User: The target is the large ribosomal subunit protein bL12 C-terminal domain-containing protein from Protostomia.

Target sequence: MPMMGGVPVGSTESATTAAEDQQQQPTKSSFTVKLVKFDAAKKVPLIKEIKLLVPEMNLVQAKKFVESAPGNVKVDISKDEAEDIKKTLEAAGATIEIE

Starting antibody Fv, with heavy (HC) and light (LC) chains each numbered sequentially: VH: QVQLVQSGGGVVQPGRSLKLSCLASGYSLYSYSINWVKQRPGRGLEWIGRILLGVGLTHYNQDFKDRFTISRDKSKNTLYLQMNSLRPEDTAVYYCARDDYLDLADWGQGTLVTVSS VL: DIQMTQSPSTLSASVGDRVTITCKASENIYDVVSWYQQKPGKAPKLLIYGASSLQTGVPSRFSGSGSGTDFTLTISSLQPDDFATYYCGQDYNTSWTFGQGTKVEVK

Modelled complex:
């Protein structure tokens, strides 16, 4: 009986439930928004957007962050949050990767 | 032309609620923020808070954050200031103002709120 | 929050006068200052951003200077249209704060 591993004949139903749970739930629930590079002509709008998105940064810190690209803007956020931030930063001339 | 057109003011009794509107046109929804600014009669400017239109993120002046809520309706290009538990000191003109890299460059015409018993 | 202290509170002046208004920040905010003009019953109007940059459409008689904590708005030759209340403002740490205003009125 050790070969059966405690998995009953109903494992198809349990596997189906587990598969449906996996299909109903995202396999990745934590995302990172990375600033890769930026349009130099739009640097000021980008600095301002970064400052607003990361409220613990003042203007000087936001400027240094942008000039030091690449760098992580936000970590451990949902997919929907990451996509909205990407759209906002791209409108300000950023090239963004979501990891 | 960038425009902010305000509405929703009036006279209300203390303890009541009021919702102000700010219609934005000529703006990208994913750029810049819109701010609410209070000005009591004969007084200076007091920042209430802002909303980043694209992400919906809000920031508040601590003095207002427990009674005032900023929201938006993307489909109407409209921002709202929900004001609850109104007090006589909330009697003021309320402005919406767009913050771009030129600071508060665009202002609505202002909305008068009078709170009196 | 960063406090902005304006002086004077009221200034009486004549057309043609040079007007100087000062604003002091409670901590170093570099050049993160803007100046606004407001007339009775009207919304504020942006004049100067980044301490010294003139907003489009603002007359060249307006100028701004300063850095760090001390900032100045100057009107080189006051015109009738310039009788108004003036405010400095800043958002260095994201929150906006404003000076209490300077009313420039007819002498």
């Amino acid at each position: 009986m050790p070969m059966m591993g405690g998995v009953p004949v109903g494992s198809t139903e349990s596997a189906t439930t587990a598969a449906e749970d996996q299909q109903q739930q995202p396999t990745k629930s934590s995302f990172t928004v990375k600033l890769v590079k930026f349009d130099a002509a739009k640097k000021v709008p980008l600095i301002k957007e970064i400052k607003l998105l990361v409220p613990e940064m003042n203007l000087v810190q936001a400027k240094k962050f942008v000039e030091s690209a690449p760098g992580n803007v936000k970590v451990d956020i949902s997919k929907d949050e990451a996509e909205d931030i990407k759209k906002t930063l791209e409108a300000a001339g950023a090239t963004i990767e979501i990891e | 032309q960038v425009q902010l057109v305000q509405s929703g003011g009036g006279v209300v009794q203390p303890g009541r609620s009021l919702k102000l509107s700010c219609l934005a046109s000529g703006y990208s929804l994913y750029s810049y923020s819109i701010n609410w600014v209070k000005q009591r009669p004969g007084r200076g400017l007091e920042w209430i808070g802002r909303i980043l239109l694209g992400v919906g993120l809000t920031h508040y002046n601590q003095d207002f954050k427990d009674r005032f809520t900023i929201s938006r309706d993307k489909s109407k290009n409209t921002l709202y200031l929900q004001m609850n538990s109104l007090r006589p000191e909330d009697t003021a003109v309320y402005y919406c103002a767009r913050d771009d890299y030129l600071d508060l460059a665009d202002w609505g015409q202002g909305t008068l709120v009078t709170v009196s018993s | 929050d960063i406090q902005m202290t304006q002086s004077p509170s009221t200034l009486s002046a004549s057309v043609g006068d040079r007007v100087t208004i000062t604003c002091k920040a409670s901590e170093n905010i570099y050049d993160v200052v803007s100046w606004y003009q407001q007339k009775p019953g009207k919304a504020p109007k942006l004049l100067i951003y980044g301490a010294s940059s003139l907003q489009t459409g603002v007359p060249s008689r307006f100028s701004g200077s300063g850095s760090g904590t001390d900032f100045t708005l100057t009107i080189s030759s006051l015109q009738p249209d310039d009788f108004a209340t003036y405010y400095c403002g800043q958002d260095y740490n994201t929150s906006w704060t404003f000076g209490q205003g300077t009313k420039v009125e007819v002498k």

Expert: All structures and binding effects here are computed rather than measured, with a model scoring each interface.

User: HC Leu52 rests against target Leu52 and Leu53, and LC Tyr30 against target Val60. What happens with HC Leu52Gly plus LC Tyr30Leu?

Expert: Predicted affinity is far lower, so the starting sequence remains the working design. The model cannot place this variant reliably, and the effects of the two replacements cannot be separated.

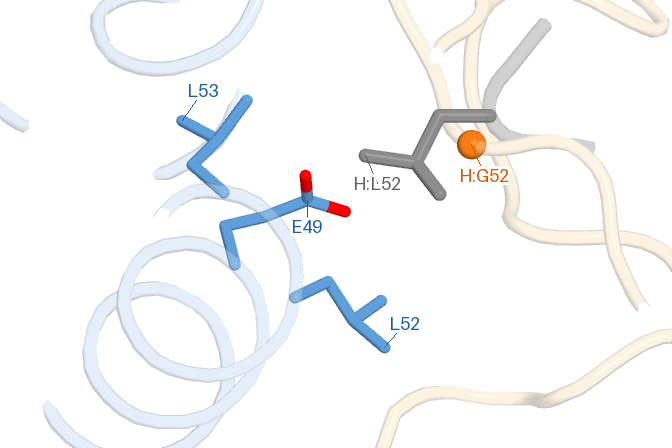
HC Leu52Gly is overlaid on the earlier pose, with the old side chain gray, the new residue orange, and target Glu49, Leu52 and Leu53 blue. Only one of the repeated predictions is pictured each time, with dashes for its possible hydrogen bonds; the discussion ignores those that don't recur across predictions.

User: What about HC Leu52Lys alone, beside those same two target leucines?

Expert: The calculation strongly disfavors it. No dependable binding arrangement emerges, perhaps because a long, charged side chain is hard to accommodate beside the leucines.

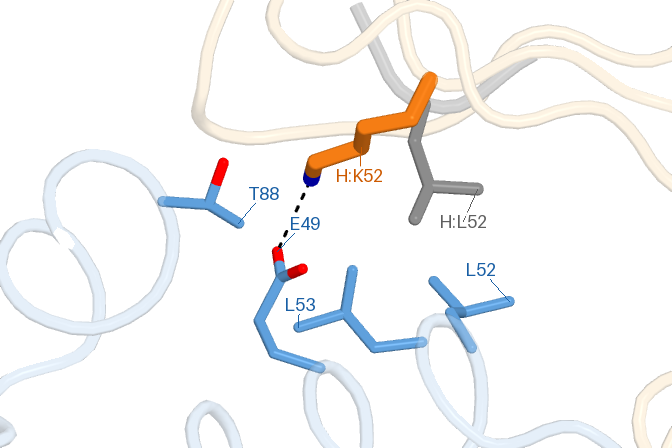
HC Leu52Lys is shown with target Glu49, Leu52, Leu53 and Thr88.

User: In CDR-H3, HC Tyr101 lies against target Pro45. How does Tyr101Trp fare?

Expert: Predicted affinity hardly changes, and tyrosine stays. Tryptophan meets the same proline, suggesting that either aromatic ring serves.

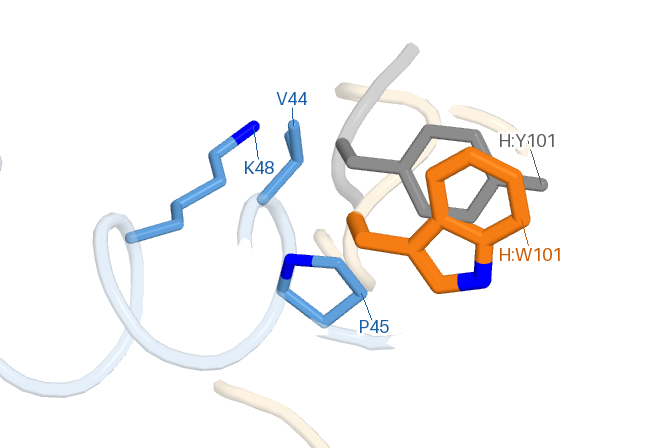
HC Tyr101Trp is shown with target Val44, Pro45 and Lys48.

User: HC Ser33 in CDR-H1 only grazes target Leu52. What does Ser33Phe do?

Expert: It is expected to reduce affinity sharply. The modelled complex is too uncertain to read contacts from, but there may be no room for a bulky ring.

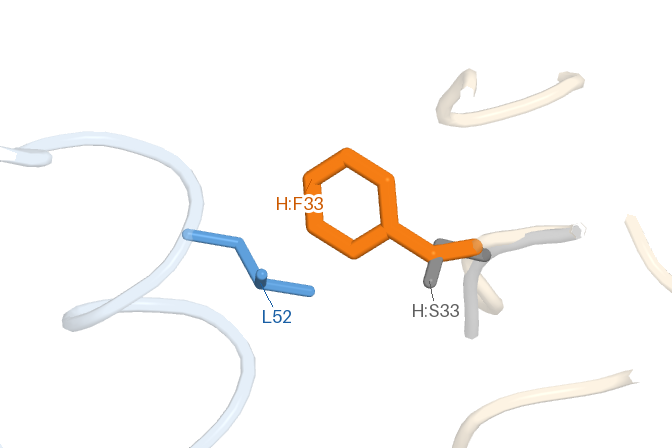
HC Ser33Phe is overlaid on the earlier pose beside target Leu52.

User: And HC Leu52Gln with LC Tyr30Ile, where the old residues meet the target's leucine pair and Val60, respectively?

Expert: This variant is far inferior by the score. It has no trustworthy placement on the target, so contacts cannot explain the drop or assign it to either replacement.

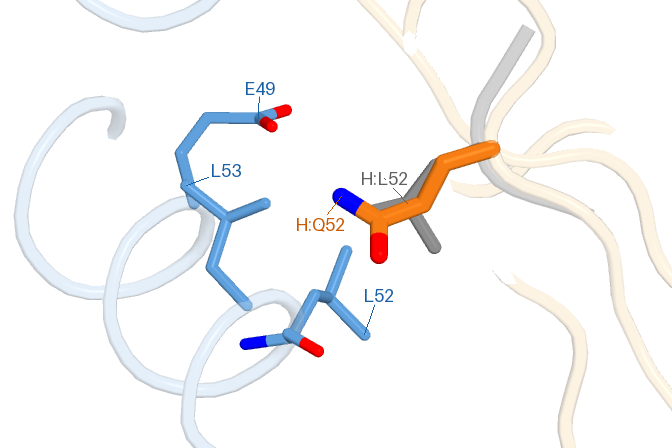
HC Leu52Gln is shown with target Glu49, Leu52 and Leu53.

User: HC Arg50 in CDR-H2 leans on target Leu52. What if Arg50Asp reverses its charge?

Expert: The score is about level, so arginine stays. Aspartate scarcely reaches that leucine, while hydrogen bonds appear from the LC Asn93 backbone to target Lys51 and from LC Thr94 to the target Pro55 backbone. These may offset the lost packing.

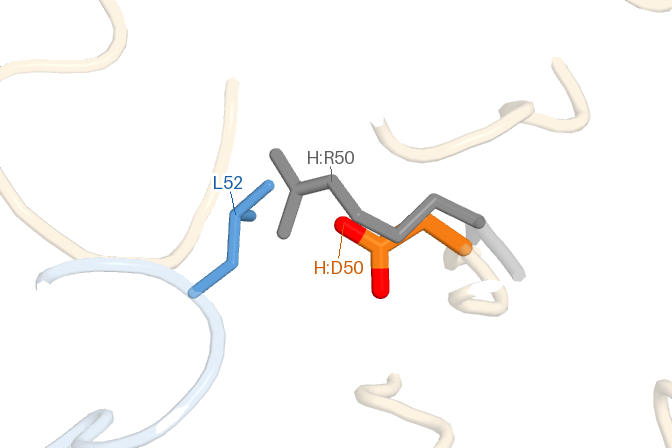
HC Arg50Asp is shown with target Leu52.

User: LC Tyr92 in CDR-L3 covers target Asn58, Leu59 and Val60, hydrogen bonding to Asn58 and, backbone to backbone, to Leu59. What about Tyr92Phe?

Expert: It is expected to enhance affinity and enters the working design. Phenylalanine loses the bond to target Asn58 but keeps the packing and backbone bond. The LC Asn93 and Thr94 bonds to target Lys51 and Pro55 appear here too. The ring seems to be what this largely nonpolar patch needs, with the hydroxyl dispensable.

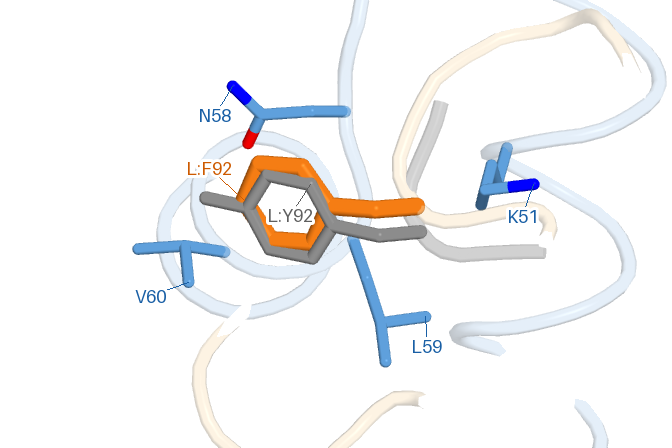
LC Tyr92Phe is shown with target Lys51, Asn58, Leu59 and Val60.

User: HC Val55 in CDR-H2 sits against target Asp84 and Ile85. How does Val55Leu compare?

Expert: Predicted affinity is lower. Leucine keeps both contacts and also reaches target Leu53, so the contacts alone do not explain the loss. Compact valine may fit this helical surface better.

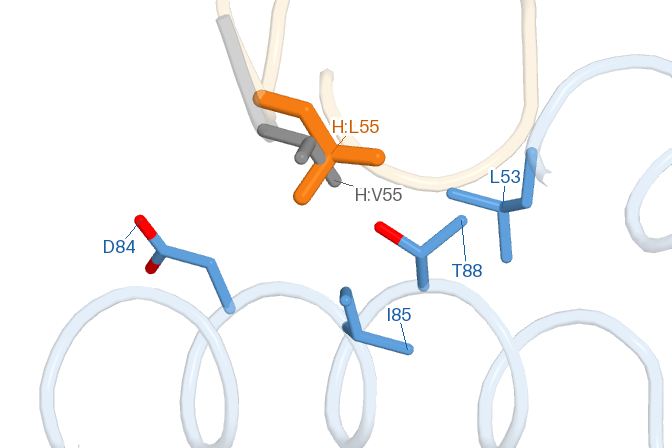
HC Val55Leu is shown with target Leu53, Asp84, Ile85 and Thr88.

User: And HC Val55Asn, at that same contact with target Asp84 and Ile85?

Expert: It is heavily disfavored by the calculation, and valine stays. The model finds no convincing complex. A polar amide is probably a poor substitute for valine against the target's isoleucine.

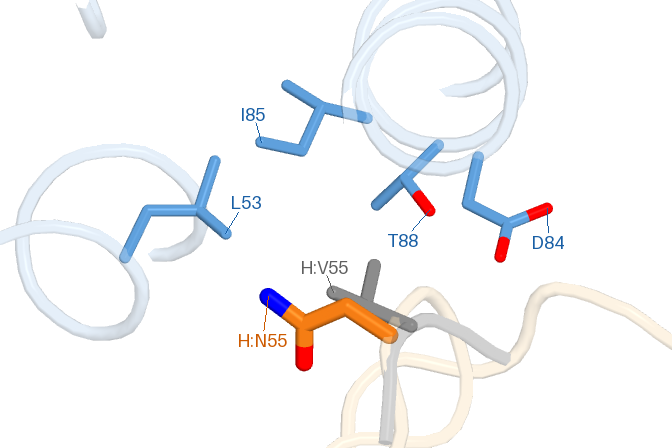
HC Val55Asn is shown with target Leu53, Asp84, Ile85 and Thr88.

User: HC Asp100 in CDR-H3 just brushes target Lys48. What comes of Asp100Tyr?

Expert: Expected affinity is much the same, and the replacement is not kept. Tyrosine finds no lasting partner, though HC Asp99 now lies against target Lys48. The negative charge at HC position 100 apparently contributes little.

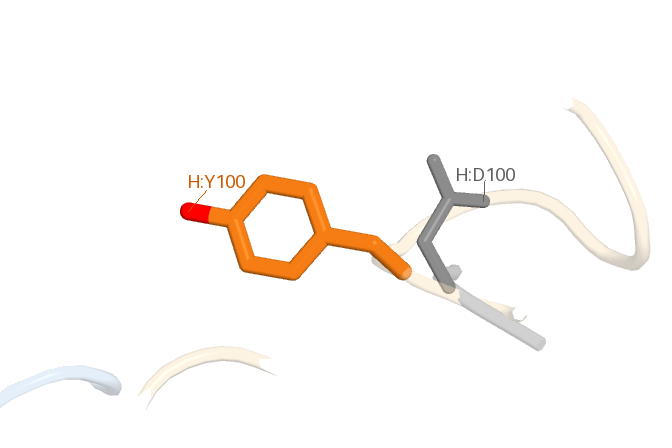
HC Asp100Tyr is shown with no target residue near enough to draw.

User: LC Tyr30 in CDR-L1 contacts target Val60. What does Tyr30Val do?

Expert: The calculation has no real preference, so tyrosine remains. Valine only skims target Val60, which suggests that close packing here is not essential.

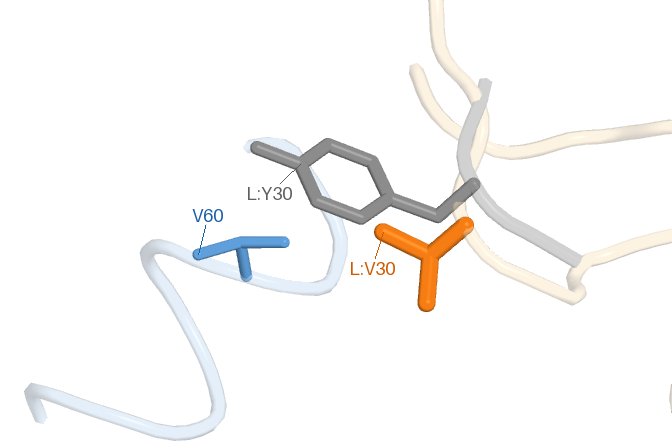
LC Tyr30Val is shown with target Val60.

User: HC Ser31 in CDR-H1 lightly touches target Glu49, as HC Asp100 does target Lys48. What about Ser31Thr and Asp100Gly together?

Expert: Predicted affinity is higher, and both join the working design. HC Thr31 grazes target Lys48, Glu49 and Ala91, while the backbones of HC Gly100 and Asp99 hydrogen bond to target Lys48. That lysine loses its salt bridge to HC Asp103 and now has HC Arg98 nearby, and HC Tyr101 leaves target Pro45. Glycine may let the loop turn its backbone toward the lysine, but neither replacement is isolated.

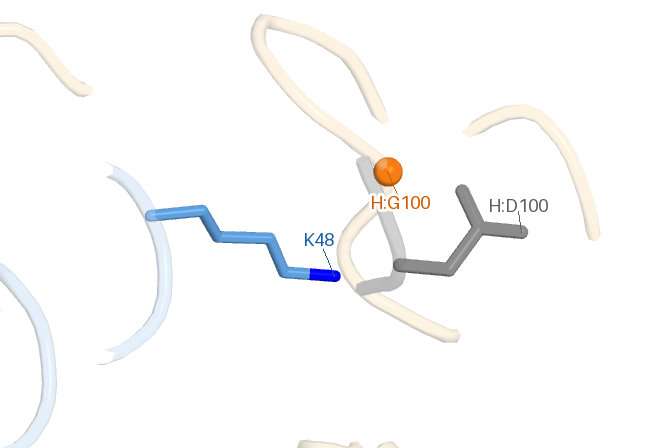
HC Asp100Gly is shown with target Lys48.

User: HC Gly100 now bonds to target Lys48, while LC Ser95 in CDR-L3 has no stable target contact. How does HC Gly100Asp with LC Ser95Thr fare?

Expert: The pair is inferior by the score and is dropped. LC Thr95 finds no steady partner, and HC Asp100 hardly reaches target Lys48. Both backbone bonds to that lysine vanish, HC Arg98 is no longer near it, and the earlier HC Tyr101 and Asp103 contacts return. This fits a useful role for glycine, although the LC replacement could also matter.

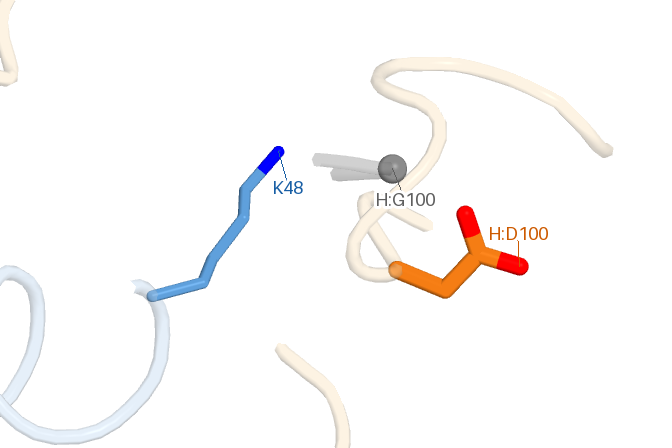
HC Gly100Asp is shown with target Lys48.

User: HC Ser33 currently makes glancing contact with target Lys48 and Leu52. What about Ser33Lys?

Expert: It is expected to reduce affinity, so serine stays. The new lysine forms a salt bridge with target Glu49 and lies against target Leu52. HC Asp99 trades its backbone bond to target Lys48 for a salt bridge, and HC Arg98 is no longer close to that residue. Taken with the phenylalanine result, this suggests that the position needs a small side chain, even when a large one finds a charge partner.

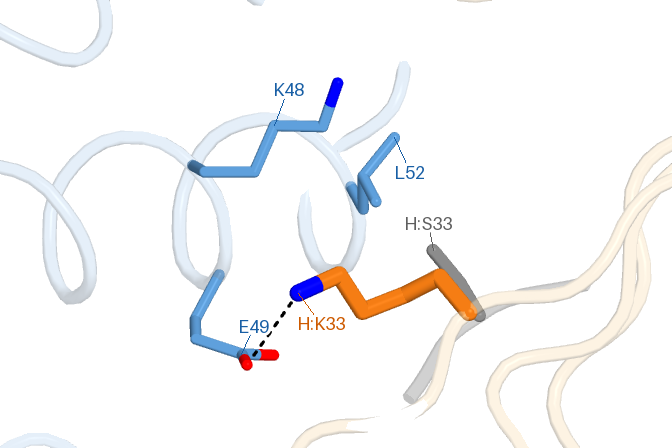
HC Ser33Lys is shown with target Lys48, Glu49 and Leu52.

User: HC Tyr30 in CDR-H1 rests on target Lys87. What follows from Tyr30Asn?

Expert: Predicted affinity is essentially unchanged, and tyrosine is retained. Asparagine makes only faint contact with target Glu49 and Thr88, so the ring's packing seems to count for little.

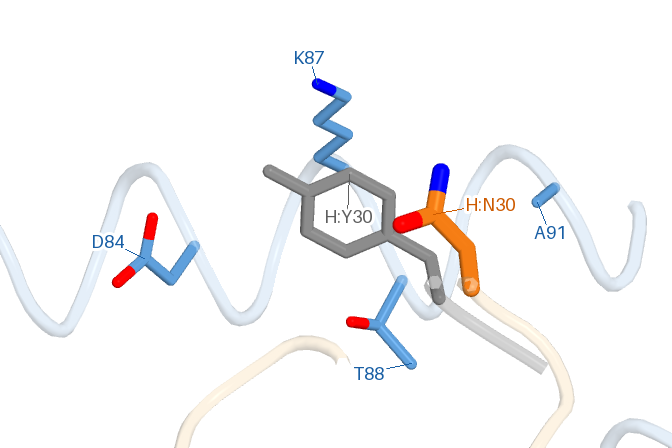
HC Tyr30Asn is shown with target Asp84, Lys87, Thr88 and Ala91.

User: HC Leu57 in CDR-H2 meets target Leu53. How does Leu57Ile compare?

Expert: The two are comparable by the score, so leucine stays. Isoleucine just brushes target Leu53 and Glu81, and the HC Gly100 bond to target Lys48 is lost. Neither original contact appears decisive.

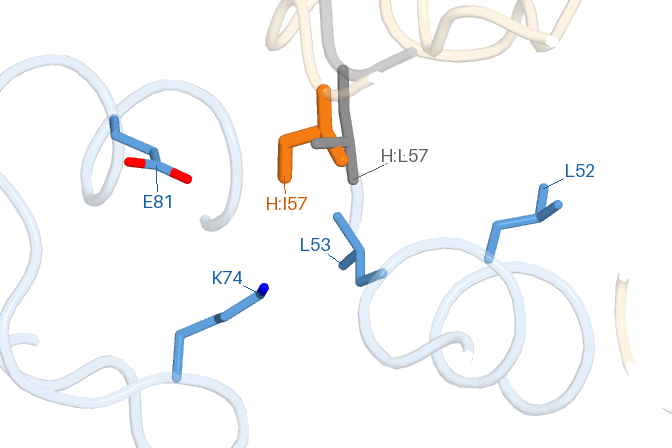
HC Leu57Ile is shown with target Leu52, Leu53, Lys74 and Glu81.

User: HC Leu52 still lies against target Leu52 and Leu53. What does HC Leu52Asn do?

Expert: Expected affinity holds about steady, and the working design keeps leucine. Asparagine grazes target Glu49 and Thr88. HC His59 loses its packing and hydrogen bond with target Leu52, but HC Tyr32 settles against target Lys48 and Glu49, bonding to the latter through its own backbone. HC Arg98 also ends up farther from target Lys48. These adjustments may compensate, so a nonpolar residue is evidently not obligatory in this background.

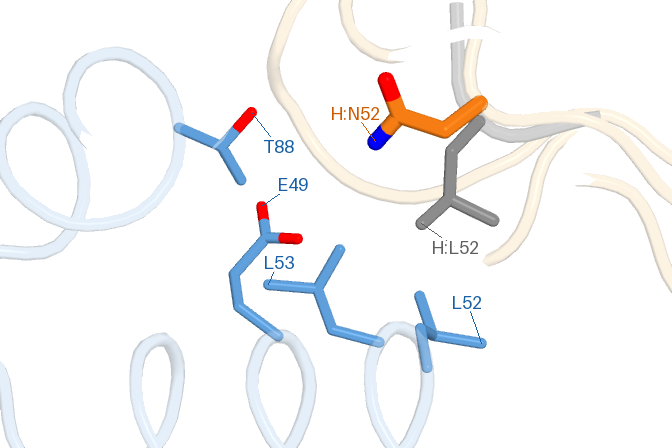
HC Leu52Asn is shown with target Glu49, Leu52, Leu53 and Thr88.

User: In the working design, HC Arg98 in CDR-H3 sits near target Lys48, which is also positive. What about Arg98Tyr?

Expert: The calculation favors it, and it is carried forward. Tyrosine makes no consistent target contact, but the antibody shifts. HC Tyr32 now lies against target Lys48 and Glu49 and hydrogen bonds to that lysine's backbone. HC Leu52 and Leu57 leave target Leu53, and HC Lys74 loses a salt bridge with target Asp84. The gain probably comes from relieving charge repulsion and reseating the loops.

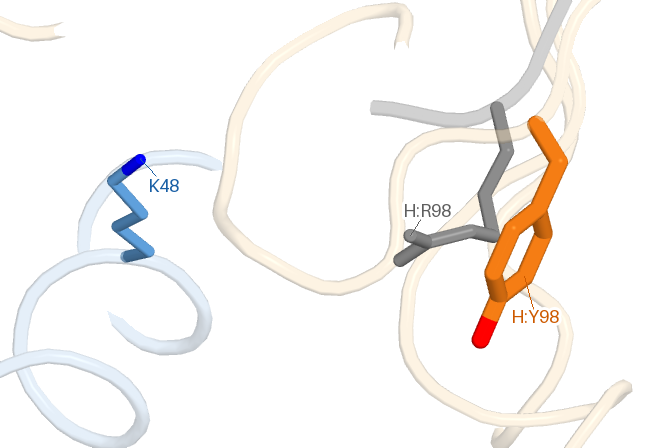
HC Arg98Tyr is shown with target Lys48.

User: Which design is best overall?

Expert: The one carrying HC Ser31Thr, Arg98Tyr and Asp100Gly with LC Tyr92Phe. Its predicted affinity is far higher than the starting design's, and its interface is modelled with confidence.

Final sequence: VH: QVQLVQSGGGVVQPGRSLKLSCLASGYSLYTYSINWVKQRPGRGLEWIGRILLGVGLTHYNQDFKDRFTISRDKSKNTLYLQMNSLRPEDTAVYYCAYDGYLDLADWGQGTLVTVSS VL: DIQMTQSPSTLSASVGDRVTITCKASENIYDVVSWYQQKPGKAPKLLIYGASSLQTGVPSRFSGSGSGTDFTLTISSLQPDDFATYYCGQDFNTSWTFGQGTKVEVK

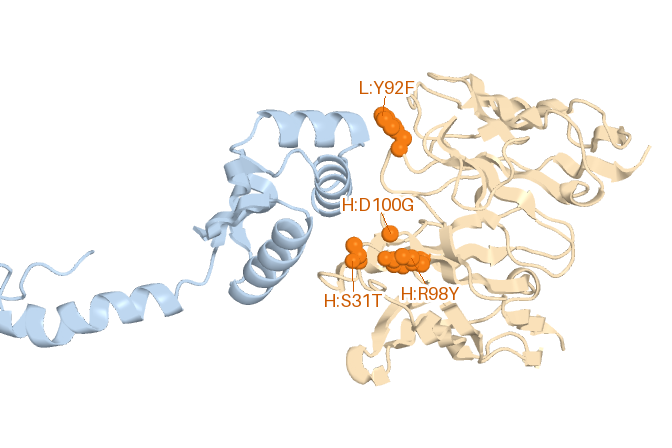
The whole final complex shows the target in pale blue and the binder in pale orange, with side chains that differ from the start as orange spheres.

User: What does this target want from a binder?

Expert: The predictions favor aromatic packing and hydrogen bonds along the target helix bearing Lys48 and Lys51. HC Tyr32 and Tyr101 both engage target Lys48 and Glu49, while the acidic HC Asp103 and LC Asp91 pair with target Lys48 and Lys51, respectively. The LC Asn93 backbone also bonds to target Lys51, and HC Tyr32, Arg50, Leu52 and His59 gather around target Leu52. Several of these roles rest on modelled contacts alone, untested by replacement.

On either side, the calculation prefers a nonpolar ring at LC position 92, over target Asn58, Leu59 and Val60, and a compact valine at HC position 55, against target Asp84 and Ile85. It also favors a small residue at HC position 33, uncharged tyrosine at HC position 98, and HC Gly100 together with Thr31. Position 30 of either chain and HC positions 50 and 57 appear more tolerant.

The predictions argue against bulk at HC position 33, a larger or polar residue at HC position 55, and positive charge beside target Lys48. HC position 52 calls for care: asparagine is tolerated in the one background tried, but lysine is strongly disfavored, as are glycine and glutamine when paired with LC Tyr30 replacements.